User: A lone tyrosine sits among the charged and aliphatic residues of a site on ribosomal protein uL10 from Limosilactobacillus reuteri. What suits a nanobody here?

Target: MSEAAIAKKAEIVKQTTDMLNAAQSAIVVDYRGLTVAEVTDLRKQLRDAGIQMSVIKNKILDRAVEGTDYEDLRSTFVGPTAVAFSDEDPIAPAKILKKFADDHDALEIKGGFIEKSVKTLDEINEYANMPGREELLSMLASALQDPMRKIARAVKAIADKEDEAA

Starting nanobody: QVQLVETGGGLVQPGGSLRLSCTASGFPPTVPSDNWVRQAPGKGLEWLSRIYGDTQWPKYADSVKGRFTISRDNAKNTLYLQMNSLQPDDTAVYFCARGDRINNRRGGTRYSWGQGTQVTVSS

The predicted pose of the binder on its target:
């Protein structure tokens, strides 16, 4: 291996480590079997959410995670590998990729980290199905209206019985 | 059915402290997503804090960061909110909300929440 090739590989490793350390989350996927159109659609959905997906050689990823909190991801760097990085919304990569994988059997989520902590596949699925803050607040507001209406009807029914019964 | 019960509210003077508790009954959490939310009189709901049961990374709204601390005792299935340096603006009904996993492949997280506990900070 020439000195120039070694230096280029080291630069790519450093750039990859920098991307990992800057990210709030990163999801590792196997994209084998997706068509060009499907990959293009997925990249567009991710880009619209501010997420960068990059195809990265497994040997580069293996070295890039060395000495970081993300070493446990090494077992996922097998086969064709792409990584979706998010610097802001820590849940968006999991949500987009999980929804896409549900519609396209060829996409497989292999692992990742969320909020800078390596997660199991089960945990990634839980995050992917987690409503955002606005959705949580909307669900709670709706639930408060339903219990309050039930309470109001029950109180009225009791008051009506007391008036009749003496 | 699952119920969450908030306790620990009450009347406190400005600068005081309260510790809210939220105890879940009826189901064991696997990886719960626990949140505190409040609603001040005449205002909308405000998200305050979130913790995942297996993470060490709690999140806070800017309005409470540094004054409130979320924690969870998994053995007691209880979520806590320690509230320090309380101000009149903190007067609200406080709700806990717990997200639980409902399915493996195409399911989601469902939230359960309690009836709330009143916190009043008198000026």
């Amino acid at each position: 291996m020439s000195e120039a090739a070694i230096a280029k590989k080291a630069e790519i490793v450093k750039q990859t480590t920098d991307m990992l350390n800057a990210a709030q989350s990163a999801i590792v996927v196997d994209y084998r079997g997706l068509t060009v159109a499907e990959v293009t659609d997925l990249r567009k959905q991710l880009r619209d959410a501010g997420i960068q997906m990059s195809v990265i050689k497994n040997k580069i990823l293996d070295r890039a995670v060395e000495g970081t909190d993300y070493e446990d991801l090494r077992s996922t760097f097998v086969g064709p590998t792409a990584v979706a990085f998010s610097d802001e919304d820590p849940i968006a990569p999991a949500k987009i990729l999980k929804k896409f994988a549900d519609d396209h059997d060829a996409l497989e989520i292999k692992g990742g980290f969320i909020e800078k902590s390596v997660k199991t596949l089960d945990e990634i699925n839980e995050y992917a199905n987690m409503p955002g803050r606005e959705e949580l607040l909307s669900m709670l507001a709706s639930a408060l209206q339903d219990p309050m209406r039930k309470i109001a009807r029950a109180v009225k029914a009791i008051a009506d019985k007391e008036d009749e019964a003496a | 059915q699952v119920q969450l019960v908030e306790t620990g509210g009450g009347l406190v003077q400005p600068g005081g402290s309260l510790r809210l508790s939220c105890t879940a009954s009826g189901f064991p959490p696997t990886v719960p997503s626990d949140n505190w939310v409040r609603q001040a009189p005449g205002k909308g709901l405000e998200w305050l804090s979130r913790i995942y049961g297996d993470t060490q990374w709690p999140k806070y709204a800017d309005s409470v960061k540094g004054r409130f601390t979320i924690s969870r005792d998994n053995a007691k299935n209880t979520l806590y909110l320690q509230m320090n340096s309380l101000q009149p603006d903190d007067t609200a009904v406080y709700f806990c909300a717990r997200g639980d996993r409902i399915n493996n492949r195409r399911g989601g997280t469902r939230y359960s929440w309690g009836q709330g506990t009143q916190v009043t900070v008198s000026s």

Reply: Every structure and effect described here is computed, not measured. Numbering is sequential along each chain, without an antibody scheme. Each mutant builds on the reference, the best nanobody so far.

User: Should p.Asn104Ser + p.Arg106Lys in CDR3 count as a gain of binding? The starting nanobody has no reliable pose, so its contacts are unknown.

Reply: No, the predicted effect is neutral, and the placement stays uncertain.

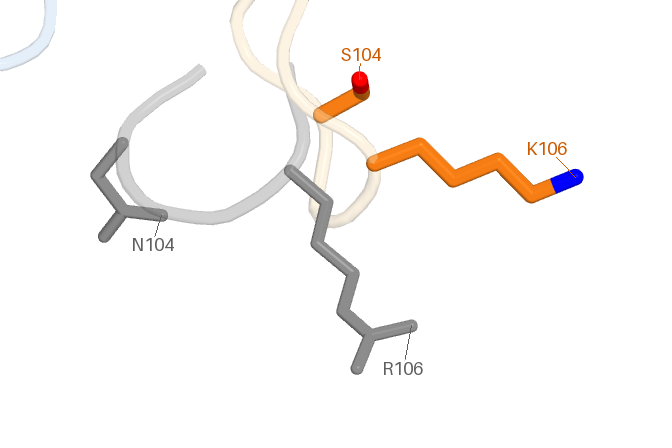
The p.Asn104Ser + p.Arg106Lys overlay shows old side chains gray and new ones orange, with no target residue (otherwise blue) near enough to draw. In every panel, a dashed line is a polar contact in that particular model; some don't hold up in repeat predictions, and the text doesn't count them.

User: Tell me whether p.Trp57Thr + p.Gly108Asn, in CDR2 and CDR3, makes binding better or worse.

Reply: Worse, as predicted. An aromatic ring and a flexible glycine go, but no dependable contacts explain the loss.

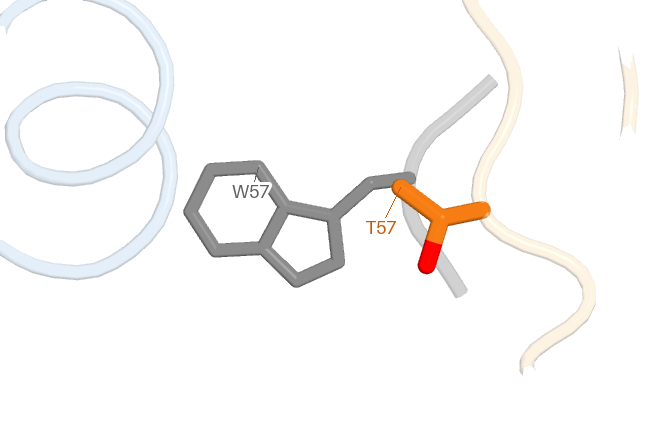
The overlay shows p.Trp57Thr, with no target residue nearby.

User: Is p.Tyr52Ser + p.Arg106Pro, in the same loops, bad news?

Reply: Yes, predicted binding falls. Without a settled pose, the cause is unclear.

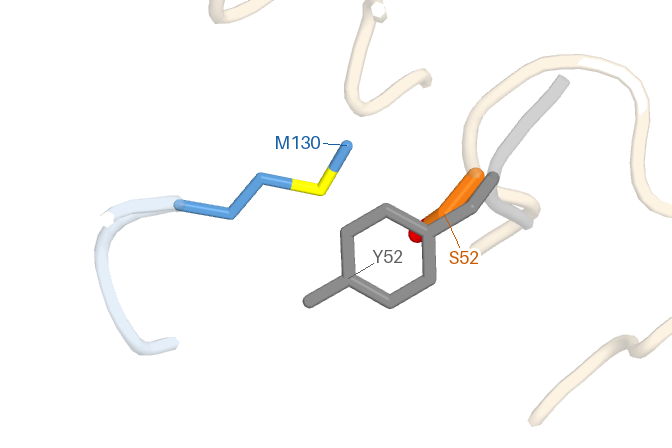
The overlay shows p.Tyr52Ser near target Met130.

User: My colleague thinks p.Ser33Gly + p.Thr109Val, in CDR1 and CDR3, binds more poorly. Is that true?

Reply: No, it is predicted to bind slightly more strongly, and becomes the reference. A pose emerges, with Val109 against target Asn129 and Gly33 grazing target Met130. Replacing threonine's hydroxyl with a methyl may favor packing, though either mutation could be responsible.

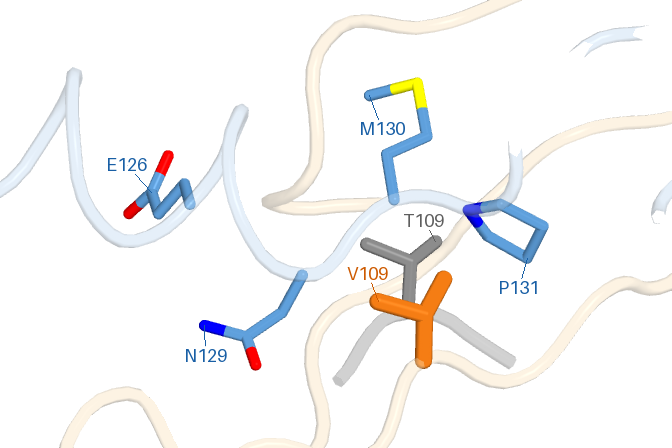
Target Glu126, Asn129, Met130 and Pro131 appear with p.Thr109Val.

User: Imagine p.Tyr52Ser + p.Gly108Glu + p.Tyr111Phe. How would affinity compare?

Reply: Binder Tyr52 rests on target Ile91, Glu115, Tyr127 and Met130. In CDR3, Gly108 brushes target Asn129, and Tyr111 covers target Met130, Pro131, Leu136 and Met139. Predicted affinity is roughly unchanged, so the reference stays. Ser52 hydrogen-bonds to target Glu115 and Phe111 keeps similar packing, while Glu108 approaches target Asp160 and Asp163, where repulsion may offset any gain.

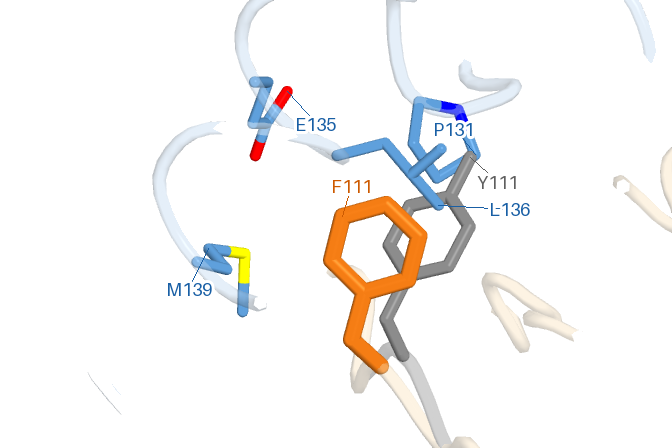
The overlay shows p.Tyr111Phe beside target Pro131, Glu135, Leu136 and Met139.

User: Would p.Pro32Leu + p.Arg101Tyr bind better or worse?

Reply: CDR1's Pro32 lies against target Tyr127, and CDR3's Arg101 against target Glu126. The prediction is worse, with no reliable pose. Removing a positive charge beside that glutamate may contribute.

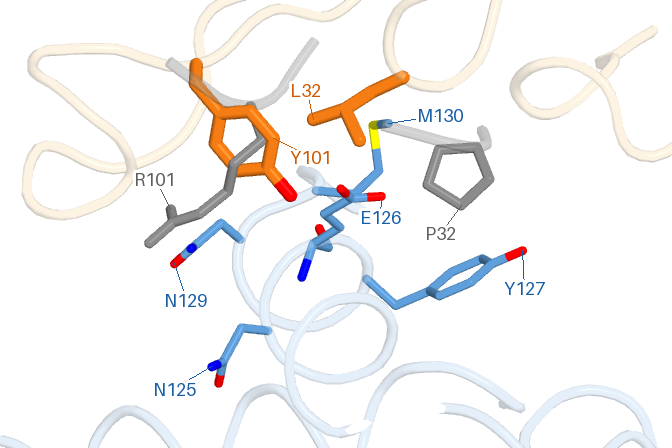
Target Glu126, Tyr127 and Met130 appear with p.Pro32Leu + p.Arg101Tyr.

User: Is p.Pro32Leu + p.Gly108Ser a gain-of-binding mutant?

Reply: The proline meets target Tyr127, and the glycine skims target Asn129. The modelled effect is neutral. Leu32 packs against target Glu126, while Ser108 has no lasting partner. Binder Lys59 pairs with target Asp89 but nears target Arg133, so attraction and repulsion may cancel.

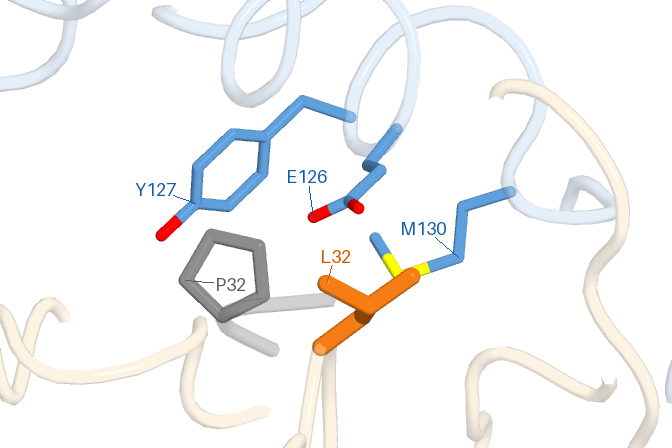
Target Glu126, Tyr127 and Met130 are drawn around p.Pro32Leu.

User: Tell me how p.Pro32Lys + p.Trp57Asn fares.

Reply: The original rings touch target Tyr127 and Lys116, respectively. Computed binding is worse, and the pose becomes uncertain. Flexible polar side chains may replace that packing poorly.

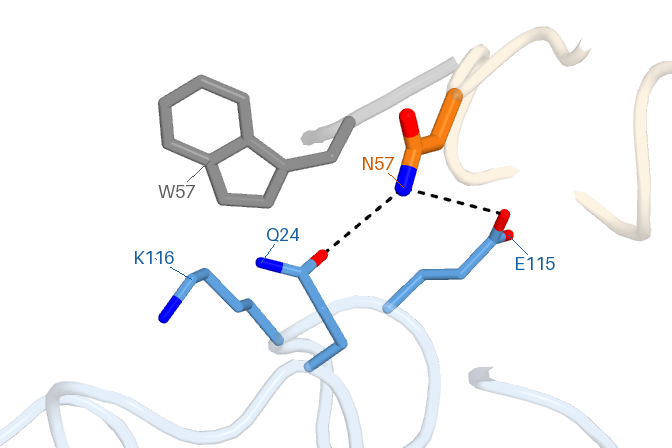
Target Gln24, Glu115 and Lys116 appear with p.Trp57Asn.

User: Is p.Val31Leu + p.Asp54Trp bad news?

Reply: CDR1's Val31 grazes target Glu126, while CDR2's Asp54 forms a salt bridge with target Lys119 near the like-charged target Glu123. Yes, predicted binding drops, and no clear pose remains. Tryptophan cannot make that bridge, which may be part of the cost.

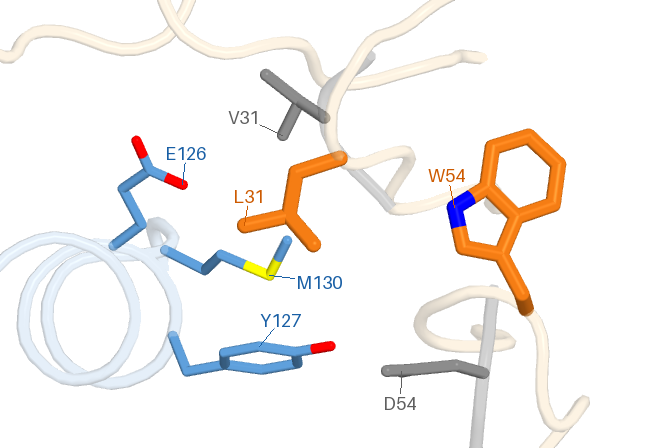
The overlay shows p.Val31Leu + p.Asp54Trp with target Glu126, Tyr127 and Met130.

User: My colleague expects weaker binding from p.Arg50Glu + p.Trp57Tyr + p.Tyr111Trp. Do you agree?

Reply: CDR2's Arg50 hydrogen-bonds to target Pro131's backbone, Trp57 meets target Lys116, and Tyr111 covers the patch around target Leu136. No, predicted binding is comparable. In a shifted pose, Glu50 pairs with target Arg133, Tyr57 bonds to target Glu88's backbone, and Trp111 stays on the patch. New partners may compensate for the charge reversal.

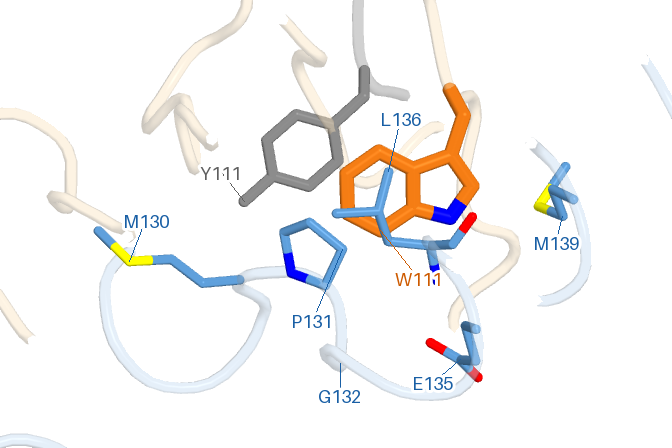
Target Met130, Pro131, Glu135, Leu136 and Met139 appear with p.Tyr111Trp.

User: Imagine p.Pro32Leu + p.Tyr52Ser + p.Trp57Tyr. What happens to affinity?

Reply: Binder Pro32 and Tyr52 both touch target Tyr127, and Trp57 leans on target Lys116. Predicted affinity is higher, making this the reference. Leu32 reaches target Met130, and Tyr57 hydrogen-bonds to target Gln24. Binder Arg50 trades its backbone bond for a salt bridge with target Glu115, perhaps using room left by the smaller Ser52. Each mutation also occurs in a neutral mutant, so the combination seems to matter.

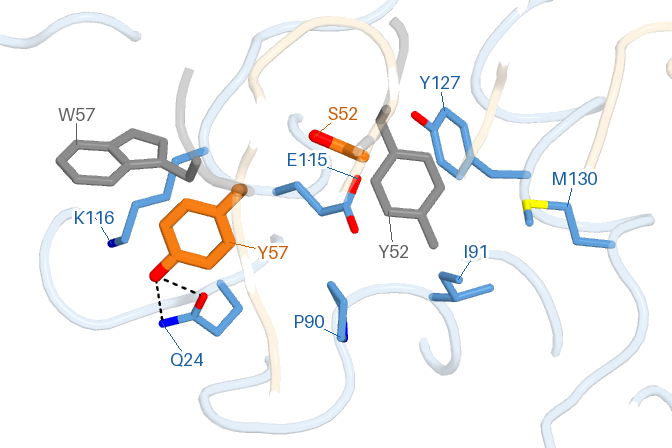
Target Gln24, Glu115, Lys116 and Tyr127 are drawn with p.Tyr52Ser + p.Trp57Tyr.

User: Would p.Arg50Ile + p.Tyr57Trp bind better or worse?

Reply: Arg50 holds that salt bridge, and Tyr57 contacts target Gln24, Glu115 and Lys116. The prediction is far worse, with no trustworthy pose. Losing both the charge and the hydroxyl plausibly loosens CDR2's hold on this polar surface.

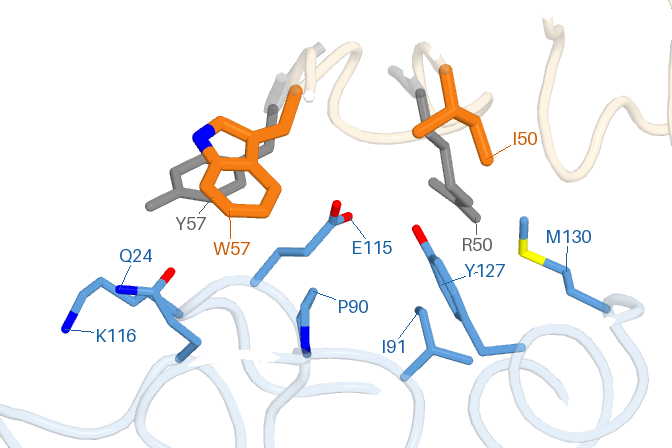
Target Gln24, Glu115 and Lys116 appear with p.Arg50Ile + p.Tyr57Trp.

User: Should p.Arg101Lys + p.Tyr111Val count as a gain of binding?

Reply: Arg101 forms a salt bridge with target Glu126, and Tyr111 lies on target Met130, Pro131 and Leu136. Yes, the predicted gain is large, and this becomes the reference. Lys101 keeps the bridge, Val111 fits against target Pro131 and Met139, and binder Thr55 gains a hydrogen bond to target Glu115's backbone. Less bulk may let the loops settle, though neither mutation is isolated.

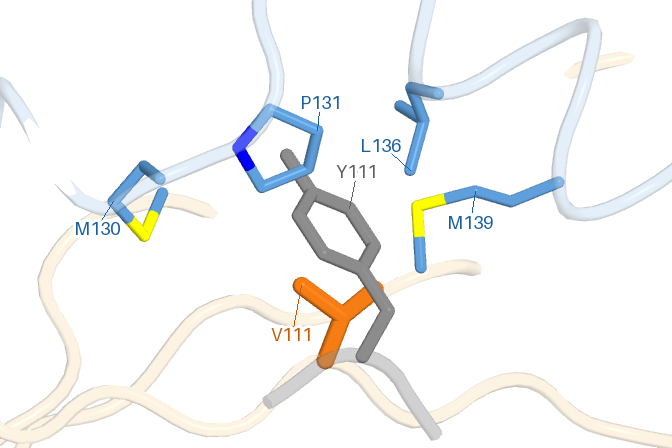
Target Met130, Pro131, Leu136 and Met139 are drawn around p.Tyr111Val.

User: Tell me whether p.Pro58Thr + p.Gly99Phe + p.Lys101Arg helps or hurts.

Reply: CDR2's Pro58 has no stable contact, CDR3's Gly99 brushes target Met130, and Lys101 pairs with target Glu126. It hurts predicted binding. Thr58 stays free, Arg101 keeps the pairing, and Phe99 covers target Met130, Pro131 and Leu136. However, binder Leu32 loses target Tyr127 and Met130, suggesting that the added ring displaces it.

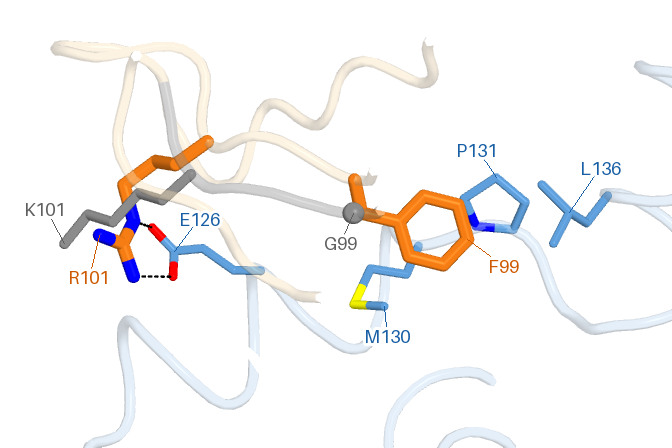
Target Glu126, Met130, Pro131 and Leu136 appear with p.Gly99Phe + p.Lys101Arg.

User: Is p.Leu32Met + p.Arg50Ile + p.Gly107Tyr bad news?

Reply: Leu32 sits on target Tyr127 and Met130, Arg50 pairs with target Glu115, and CDR3's Gly107 bonds through its backbone to target Asn129. Yes, predicted binding falls sharply. The pose shifts and Ile50 has no steady partner. Met32 still packs and Tyr107 adds a hydrogen bond to target Asp122, apparently too little to repay the disrupted CDR2 contacts.

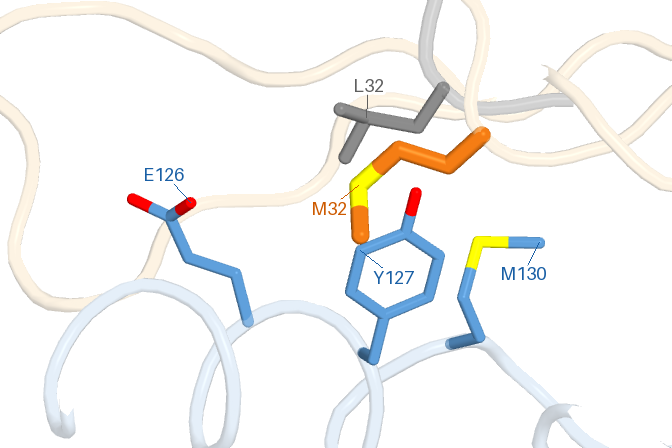
Target Glu126, Tyr127 and Met130 are drawn with p.Leu32Met.

User: My colleague suspects p.Pro29Phe + p.Thr55Gly + p.Lys101Arg weakens binding. Does it?

Reply: CDR1's Pro29 makes no lasting contact, Thr55 meets target Glu115 and Ser117, and Lys101 pairs with target Glu126. Yes, the prediction agrees. Arg101 retains the bridge, but neither Phe29 nor Gly55 engages, and binder Asp54 loses its bond to target Ser117. Glycine may leave CDR2 too flexible.

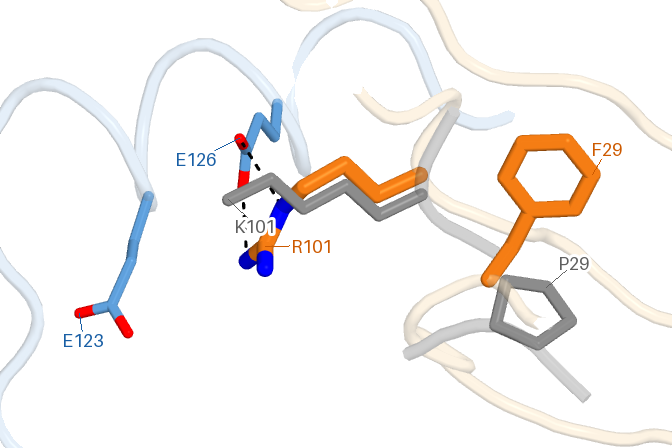
Target Glu123 and Glu126 appear with p.Pro29Phe + p.Lys101Arg.

User: Imagine p.Leu32Ile + p.Ser52Asn + p.Gly107Ser. How does it compare?

Reply: Leu32 and Gly107 make backbone hydrogen bonds to target Tyr127 and Asn129, respectively, and Ser52 touches target Glu115. Expected affinity is far lower. In a shifted pose, Ile32 and Ser107 lack those bonds. Asn52 hydrogen-bonds to target Glu115 while binder Arg50 loses its bridge there, possibly through competition.

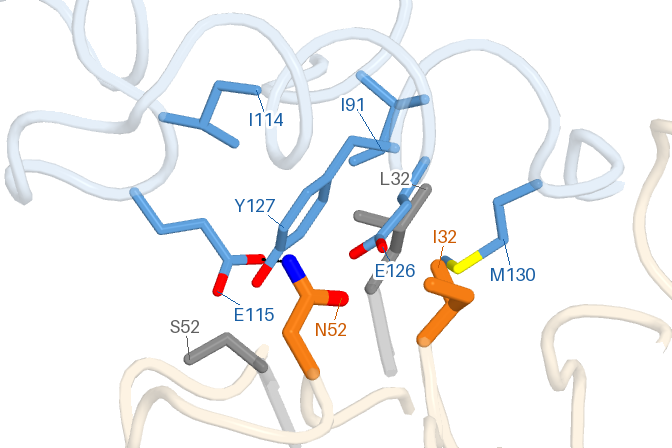
Target Glu115, Glu126, Tyr127 and Met130 are drawn with p.Leu32Ile + p.Ser52Asn.

User: Which design is best overall?

Reply: The one carrying p.Pro32Leu + p.Ser33Gly + p.Tyr52Ser + p.Trp57Tyr + p.Arg101Lys + p.Thr109Val + p.Tyr111Val. It has a confidently modelled interface and is predicted to bind far better than the start.

Its sequence: QVQLVETGGGLVQPGGSLRLSCTASGFPPTVLGDNWVRQAPGKGLEWLSRISGDTQYPKYADSVKGRFTISRDNAKNTLYLQMNSLQPDDTAVYFCARGDKINNRRGGVRVSWGQGTQVTVSS

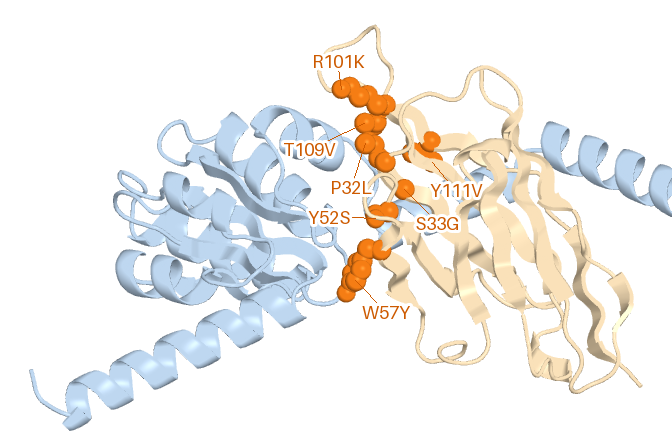
The whole complex shows the target pale blue, the binder pale orange and the changed side chains as orange spheres.

User: What does this target want from a binder?

Reply: The predictions favor hydrophobic cover for the target helix spanning Leu136 to Leu144, supplied largely by framework Val37, Leu45, Trp47, Phe95 and Trp113, although no mutant probes these. Nearby, they favor aliphatic side chains at binder Leu32, Val109 and Val111, around target Tyr127, Met130 and Pro131.

The polar edge appears to want complementary charges: binder Arg50, Lys59 and Lys101 face target Glu115, Glu88 and Glu126, while binder Asp54 faces target Lys119. Small Ser52, hydrogen-bonding Thr55 and aromatic Tyr57 complete CDR2's fit.

Because the mutations come in groups, the cautions are tentative. In this pose, the predictions disfavor isoleucine at binder position 50, glycine at 55, bulky rings at 54 or 99, and new contacts gained at the expense of those around target Glu115 and Tyr127.